Client: The target is the UPF0250 protein E8K88_15000 from Comamonadaceae, or possibly one domain of it.

Target sequence: MTEQNTPQNSNDNPLDSVIEYPLDFPIKVMGLKSEEFLAAVKEIANKHDPEFDEATIELRDSREGKYQSVTITILATSRDHLDGIYRELTAHPLSKMVF

Starting nanobody: QVQLQESGGGLVQAGGSLRLSCAASGSVSSIYAGGWYRQAPGKEREFVAGITRDGFTEYADSVKGRFTISRDNAKNTVYLQMNSLKPEDTAVYYCAVNVDPIRAGAIGRERFVAYWGQGTQVTVSS

Predicted complex (target, then binder):
């Protein structure tokens, strides 16, 4: 555990970052615009965060209108928790990239 | 297990262009997603561009329209064409690669990057 949310060793790989759990964690999912895609993102969010509030979802169409950005904010409790959420989001056929 | 070698960095005048390359070697059968991140002195490393195996691309807002990411699967290489460079583009640029098909789309999140290059310096003078 690093001290107070900062890396214990500043000479660690400078590409690493330290996240202290739990926290509200925003995840942006880019995918083909469809009701199926949006529904899948909501289902995954509700599955992994029982307190997920769908009213906090942010939607933006891509400049081309073919894609949709869906941002969910979930309460992440561990690295394994986030890994599971990302795994499901990236596995959906309409999902293109997850941030 | 997988090594990434960036090249193409250097010093360039504002408005100029550079092309970064990232060649993957070692135990790699396929790059499922490639990307570029950058880190300026005193700042956190940030996503610049990503490309998936099926050709989907996405960019940070600050570089859209100026940078183009591409890939050459035969060479296991990812490229970043950087046009209309600005002094604020000055940073160390890091190649990022995911070789897991399930996590390929997560290349846009720093903590889910599987392999990093050593970094190449890009300096844009005014």
């Amino acid at each position: 555990m690093t001290e107070q949310n900062t890396p214990q060793n500043s000479n660690d790989n400078p590409l690493d970052s330290v996240i202290e759990y739990p926290l509200d964690f925003p995840i942006k999912v880019m995918g083909l615009k469809s009701e199926e895609f949006l529904a899948a993102v909501k289902e995954i969010a509700n599955k992994h965060d029982p307190e997920f509030d769908e009213a906090t979802i942010e939607l933006r169409d891509s400049r081309e209108g073919k894609y949709q950005s869906v941002t969910i904010t979930i309460l992440a409790t561990s690295r394994d928790h986030l890994d599971g959420i990302y795994r499901e989001l990236t596995a959906h056929p309409l999902s293109k990239m997850v941030f | 297990q997988v090594q990434l070698q960036e090249s193409g960095g250097g010093l360039v005048q504002a408005g100029g262009s550079l092309r970064l390359s990232c060649a993957a070697s070692g135990s790699v059968s396929s790059i499922y997603a490639g990307g570029w991140y950058r880190q300026a002195p005193g700042k956190e490393r940030e996503f610049v561009a990503g490309i998936t195996r099926d050709g989907f691309t996405e960019y940070a807002d600050s570089v859209k329209g100026r940078f183009t990411i591409s890939r050459d699967n035969a060479k296991n290489t990812v490229y970043l064409q950087m046009n209309s460079l600005k002094p604020e583009d000055t940073a160390v640029y890091y190649c990022a690669v995911n070789v897991d098909p399930i996590r390929a789309g997560a290349i846009g999140r720093e903590r889910f990057v599987a392999y990093w290059g050593q970094g190449t310096q890009v300096t844009v003078s005014s």

What does the site look like?

Consultant: The target's helices present D83, Y86, R87 and T90, beside strands carrying F25, M30 and K96 through F99. The binder meets this mix of nonpolar and charged residues mainly with its CDR2 and CDR3 loops. Numbering is sequential along each chain, not an antibody scheme. All structures and binding outcomes here are computed, not measured.

Client: Each trial builds on the best design so far, the reference. What do I102L and R103Y in CDR3 do?

Consultant: Predicted binding is essentially unchanged, so the starting design remains the reference. L102 keeps the backbone hydrogen bond to target T90. Y103 gives up a salt bridge with target D83, but replaces a like-charge approach to target R87 with packing and a hydrogen bond. Elsewhere, binder R109 gains hydrogen bonds and binder F112 leaves target L82. The gains and losses may cancel.

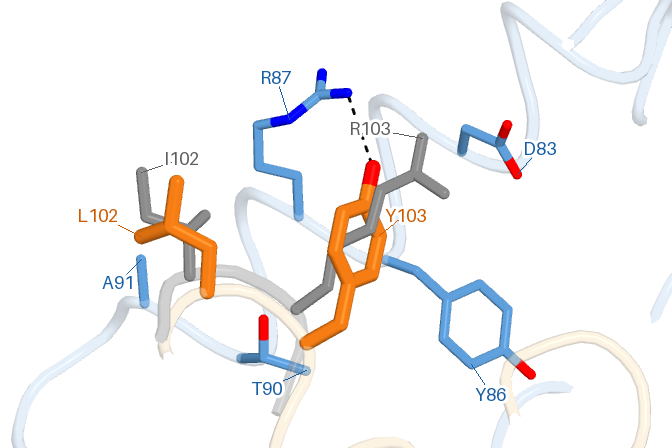
R103Y and I102L, with old side chains gray, new ones orange, and target residues including D83, R87 and T90 blue. Dashes in these pictures mark polar contacts in a single prediction; the text counts only contacts that most of the models share.

Client: What about I102L with E58D in CDR2?

Consultant: Computed binding goes down, and the pair is dropped. E58 lies against target F99, but the variant cannot be placed reliably. Since I102L is tolerated in the previous trial, the shorter aspartate is the likelier cause, though it is not tested alone.

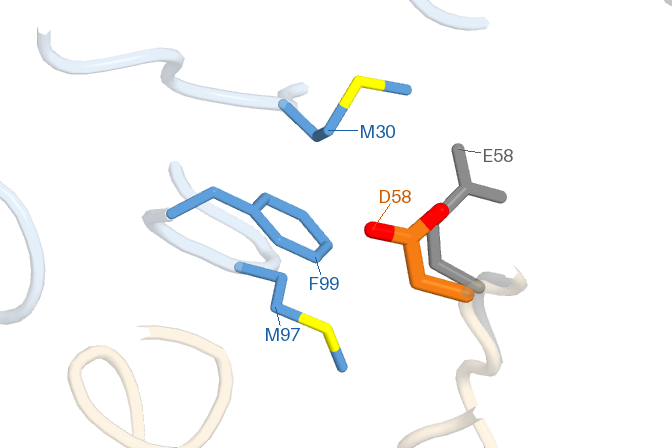
E58D near target M30, M97 and F99, with the variant laid onto the earlier pose.

Client: And I102L and R103Y together with E110A?

Consultant: Predicted binding is improved, and this becomes the reference. The pose shifts: L102 still bonds to target T90, Y103 only grazes target R87, and binder R109 gains a hydrogen bond to target Y86. Only E110A separates this from the first trial, so it makes the difference here. Neither residue at 110 has a steady target contact, so the reason is unclear; removing the charge may help CDR3 settle.

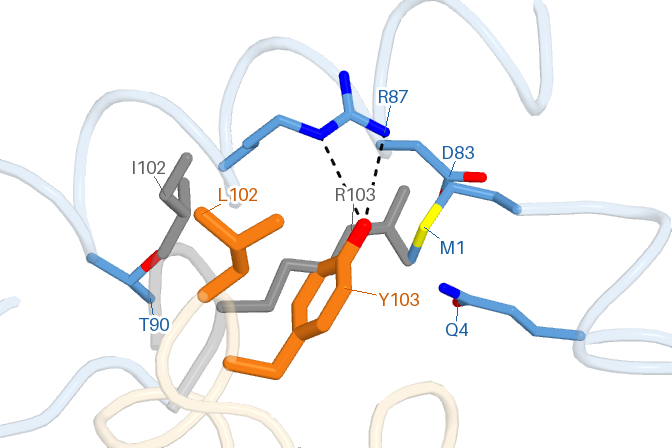
R103Y and I102L beside target D83, R87 and T90.

Client: What does the charge reversal E58R do?

Consultant: It is predicted to be harmful, so E58 stays. In the reference, E58 forms a salt bridge with target R63 and touches target F99. Arginine rests against target M30 and F99 but loses the bridge, and binder T57 loses its backbone hydrogen bond to R63. A positive charge probably suits this neighbour poorly.

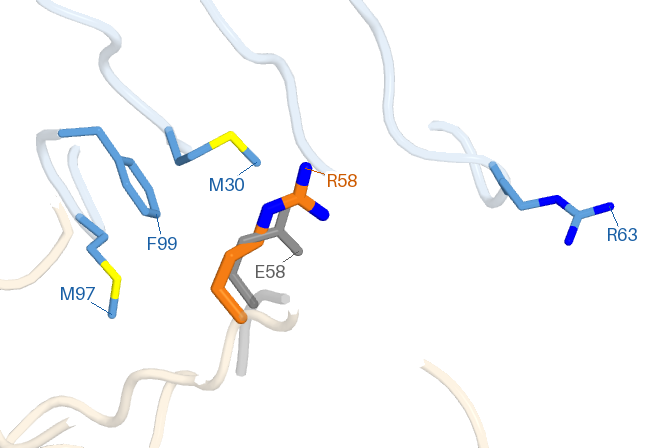
E58R among target M30, R63, M97 and F99.

Client: How do G50P, I107L and A110V fare?

Consultant: Computed binding falls sharply, and none is kept. In the reference, G50 brushes target M97, I107 sits against it, and A110 has no steady partner. The variant has no dependable pose. Proline might distort the base of CDR2, but the edits cannot be separated.

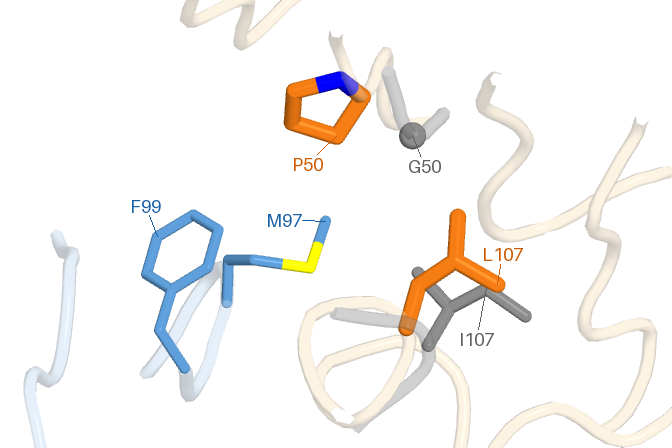
G50P and I107L beside target M97 and F99.

Client: What happens with Y103E, G105R and F112W?

Consultant: Predicted binding is greatly reduced, so the reference stands. There, Y103 lightly touches target R87, G105 makes a backbone-to-backbone hydrogen bond with target V98, and F112 lies against target D83 and Y86. The variant's placement is too uncertain to give new contacts. Added bulk at 105 or 112 could crowd the interface.

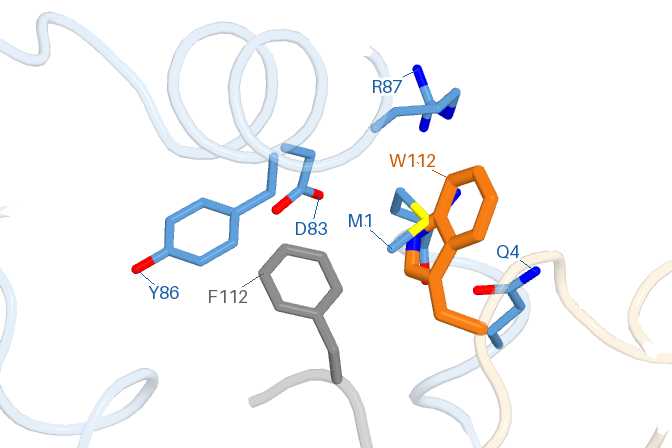
F112W near target D83, Y86 and R87, with the variant laid onto the earlier pose.

Client: And F56Q and T57D in CDR2, with R109Y in CDR3?

Consultant: The set is predicted to be very harmful and is discarded. F56 contacts target M30, Y67, K96 and M97, whereas Q56 keeps only M30. D57 loses the bond to target R63. Y109 still touches target Y86, but lacks arginine's hydrogen bonds and its contacts with target F25 and F99. The pose shifts, and the salt bridges of binder D54 and E58 disappear. With losses in both loops, no single edit can be blamed.

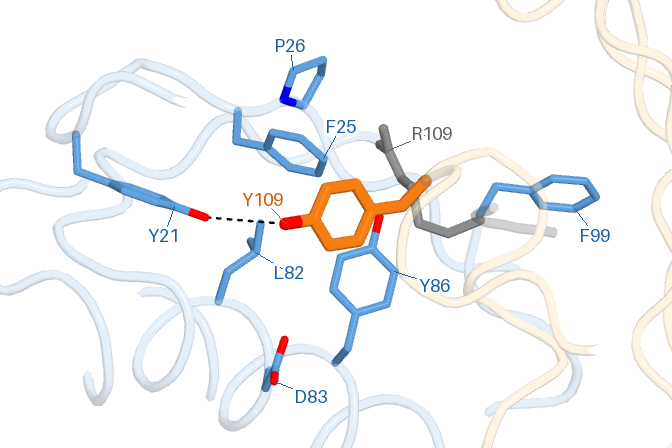
R109Y with target F25, P26, Y86 and F99.

Client: What about G108M and F112N?

Consultant: Computed binding drops steeply, and neither is carried forward. G108 skims target M97, V98 and F99, where methionine may not fit, while asparagine removes the ring lying against target D83 and Y86. Without a trustworthy pose for the variant, both explanations are tentative.

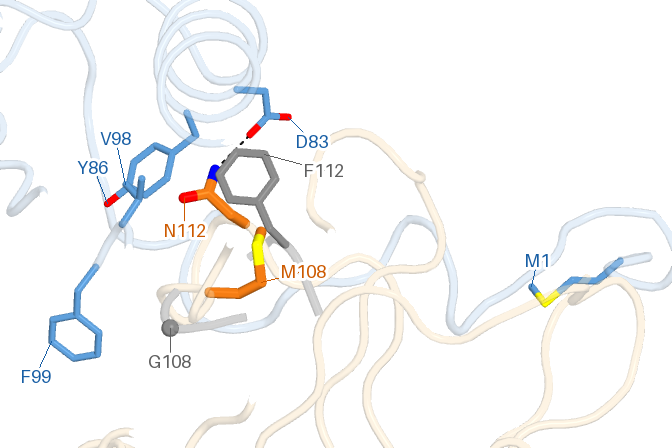
F112N and G108M near target D83, Y86, V98 and F99.

Client: How about Y103W with R109H?

Consultant: Computed binding goes up, and both join the reference. In a shifted pose, W103 lies against target Y86 and R87, where tyrosine only grazes R87. H109 keeps contact with target Y86 and F99, but gives up target F25 and the hydrogen bonds to Y86 and the target's P26 backbone. The broader ring at 103 may outweigh those losses, although neither edit is isolated.

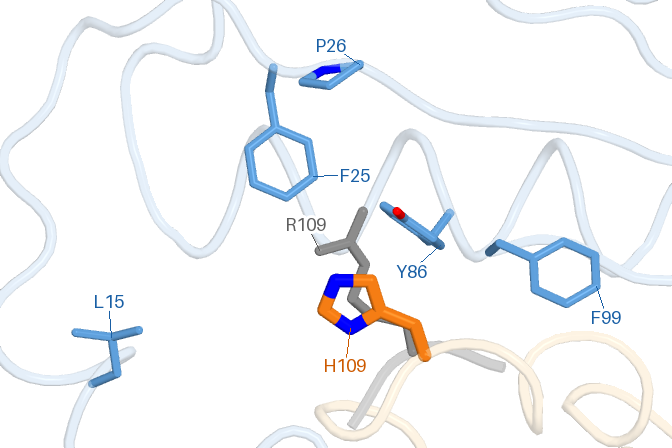
R109H with target F25, P26, Y86 and F99.

Client: What do G105R and F112T do?

Consultant: They reduce predicted binding severely and are rejected. R105 keeps the bond to target V98 and adds contacts with target T90, S95 and K96. T112 touches target Y86 but no longer D83. The pose shifts, breaking the salt bridges from binder D54 to target K96 and from binder R111 to target D83. The new contacts apparently fail to repay those losses.

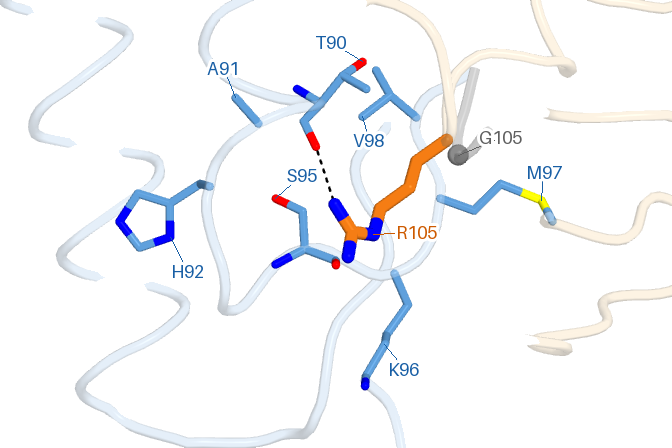
G105R beside target T90, S95, K96 and V98.

Client: And R111I alone?

Consultant: It is predicted to be helpful and enters the reference. R111 forms a salt bridge with target D83 but sits close to the positive target R79. Isoleucine instead nestles against target L15 and I19, while its backbone hydrogen-bonds to R79. As the pose shifts, binder H109, A110 and F112 gain contacts with target F25, N13 and L82, respectively. Relieving repulsion and covering a nonpolar patch seem worth more than the bridge.

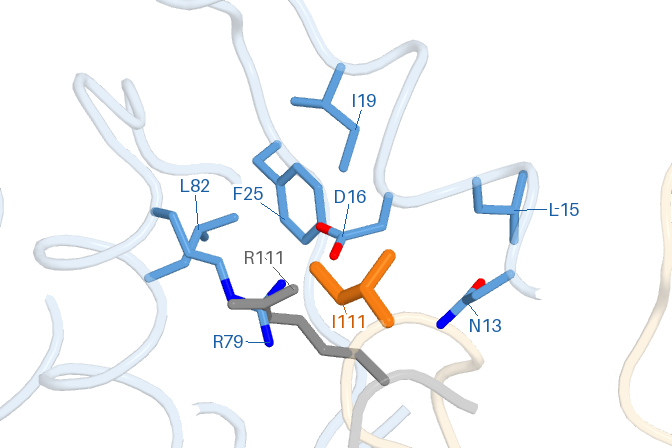
R111I among target L15, I19, R79 and L82.

Client: What comes of G105Y with Y115P?

Consultant: Predicted binding is much reduced, so the reference holds. Y105 keeps the bond to target V98 and leans on target T90 and K96. P115 trades contact with target P7 for a faint touch on target N9. The binder moves, its D54 loses target K96, and its I111 leaves target L15. Bulk at 105 may again displace the binder, though proline could contribute.

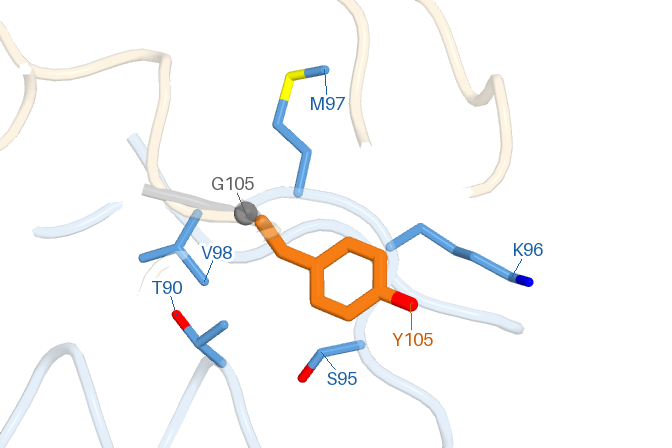
G105Y beside target T90, K96 and V98.

Client: What about F56K and G105A?

Consultant: Computed binding goes far down, and both are set aside. No reliable pose emerges. Lysine replaces a ring that contacts target M30, R63, Y67, K96 and M97, and would bring positive charge near R63 and K96. Alanine might also disturb the backbone pairing with target V98.

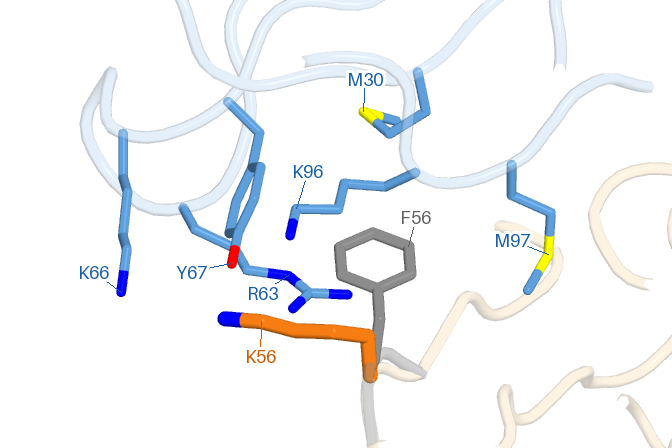
F56K near target M30, R63, Y67 and K96, with the variant laid onto the earlier pose.

Client: And D54Q by itself, in CDR2?

Consultant: This edit is predicted to be very harmful, so D54 stays. Neutral glutamine loses the salt bridge with target K96 and merely brushes target M97. In the shifted pose, binder F47 leaves target F99 and binder F56 leaves target R63 and Y67, despite new contacts elsewhere. This suggests the bridge holds the surrounding interface in register.

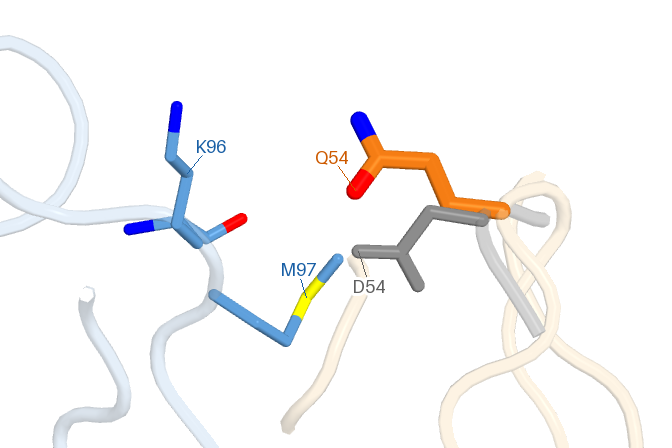
D54Q near target K96 and M97, with the old binder laid onto the new pose.

Client: How do G108Q, A110R and A114Q fare?

Consultant: Predicted binding is reduced, and they are not adopted. Q108 touches target F99 but loses glycine's backbone bond to target V98. R110 bonds to the backbone of target S17 in place of the link to target N13, while position 114 still just grazes target P7. The pose shifts and binder D54 loses its salt bridge, which may explain part of the decline.

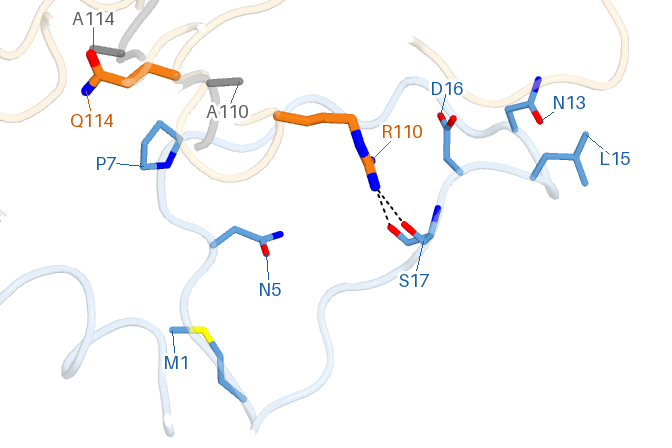
A110R and A114Q near target P7, N13 and S17.

Client: What happens with D100T, G105E and A106S in CDR3?

Consultant: Computed binding goes down sharply, and the reference is kept. There, D100 has no steady partner on the target, G105 pairs with the backbone of target V98, and A106 skims target Y86, T90 and V98. The variant's pose is too uncertain to show what replaces these contacts. Every trial that replaces G105 fares much worse, hinting that a side chain fits poorly there, but each includes other edits.

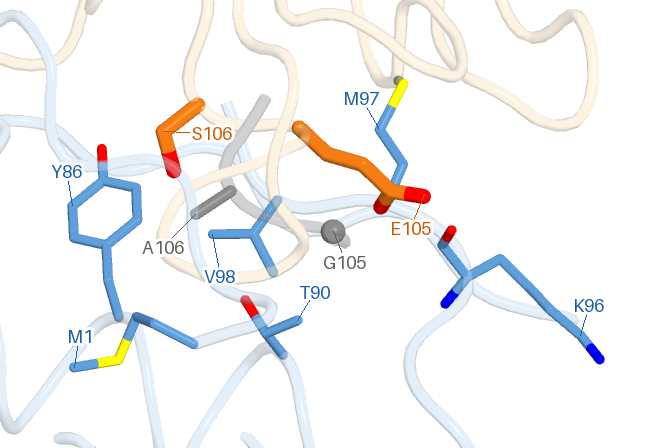
G105E and A106S near target Y86, T90, K96 and V98.

Client: Which design is best overall?

Consultant: The one carrying I102L, R103W, R109H, E110A and R111I. Its predicted binding is far better than the starting design's, and its interface is modelled with confidence.

Final sequence: QVQLQESGGGLVQAGGSLRLSCAASGSVSSIYAGGWYRQAPGKEREFVAGITRDGFTEYADSVKGRFTISRDNAKNTVYLQMNSLKPEDTAVYYCAVNVDPLWAGAIGHAIFVAYWGQGTQVTVSS

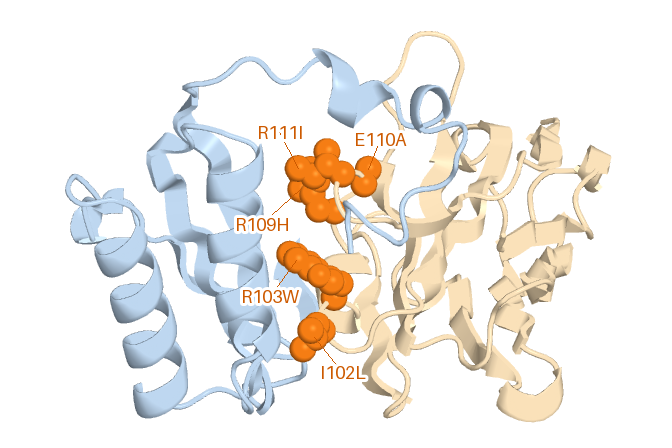
The final complex, with the target pale blue, the binder pale orange, and side chains that differ from the start as orange spheres.

Client: So what does this target want from a binder?

Consultant: Against the target's strands, the predictions favor an aromatic residue flanked by acids: binder F56 on target M30, Y67 and M97, with binder D54 and E58 paired to target K96 and R63. Binder F47 and I107 add nonpolar contact, and glycines at 105 and 108 bond to the backbone of target V98.

Toward the helices, they favor hydrophobic CDR3 side chains: W103 and F112 around target Y86, and I111 against target L15 and I19. Alanine is preferred to glutamate at binder 110, while W103 and H109 are supported only as a pair.

The predictions argue against neutralizing binder D54, or placing arginine at 58 or 111 beside the target's own arginines. They also disfavor replacing binder F56, F112, G105 or G108, though that evidence comes entirely from combined edits.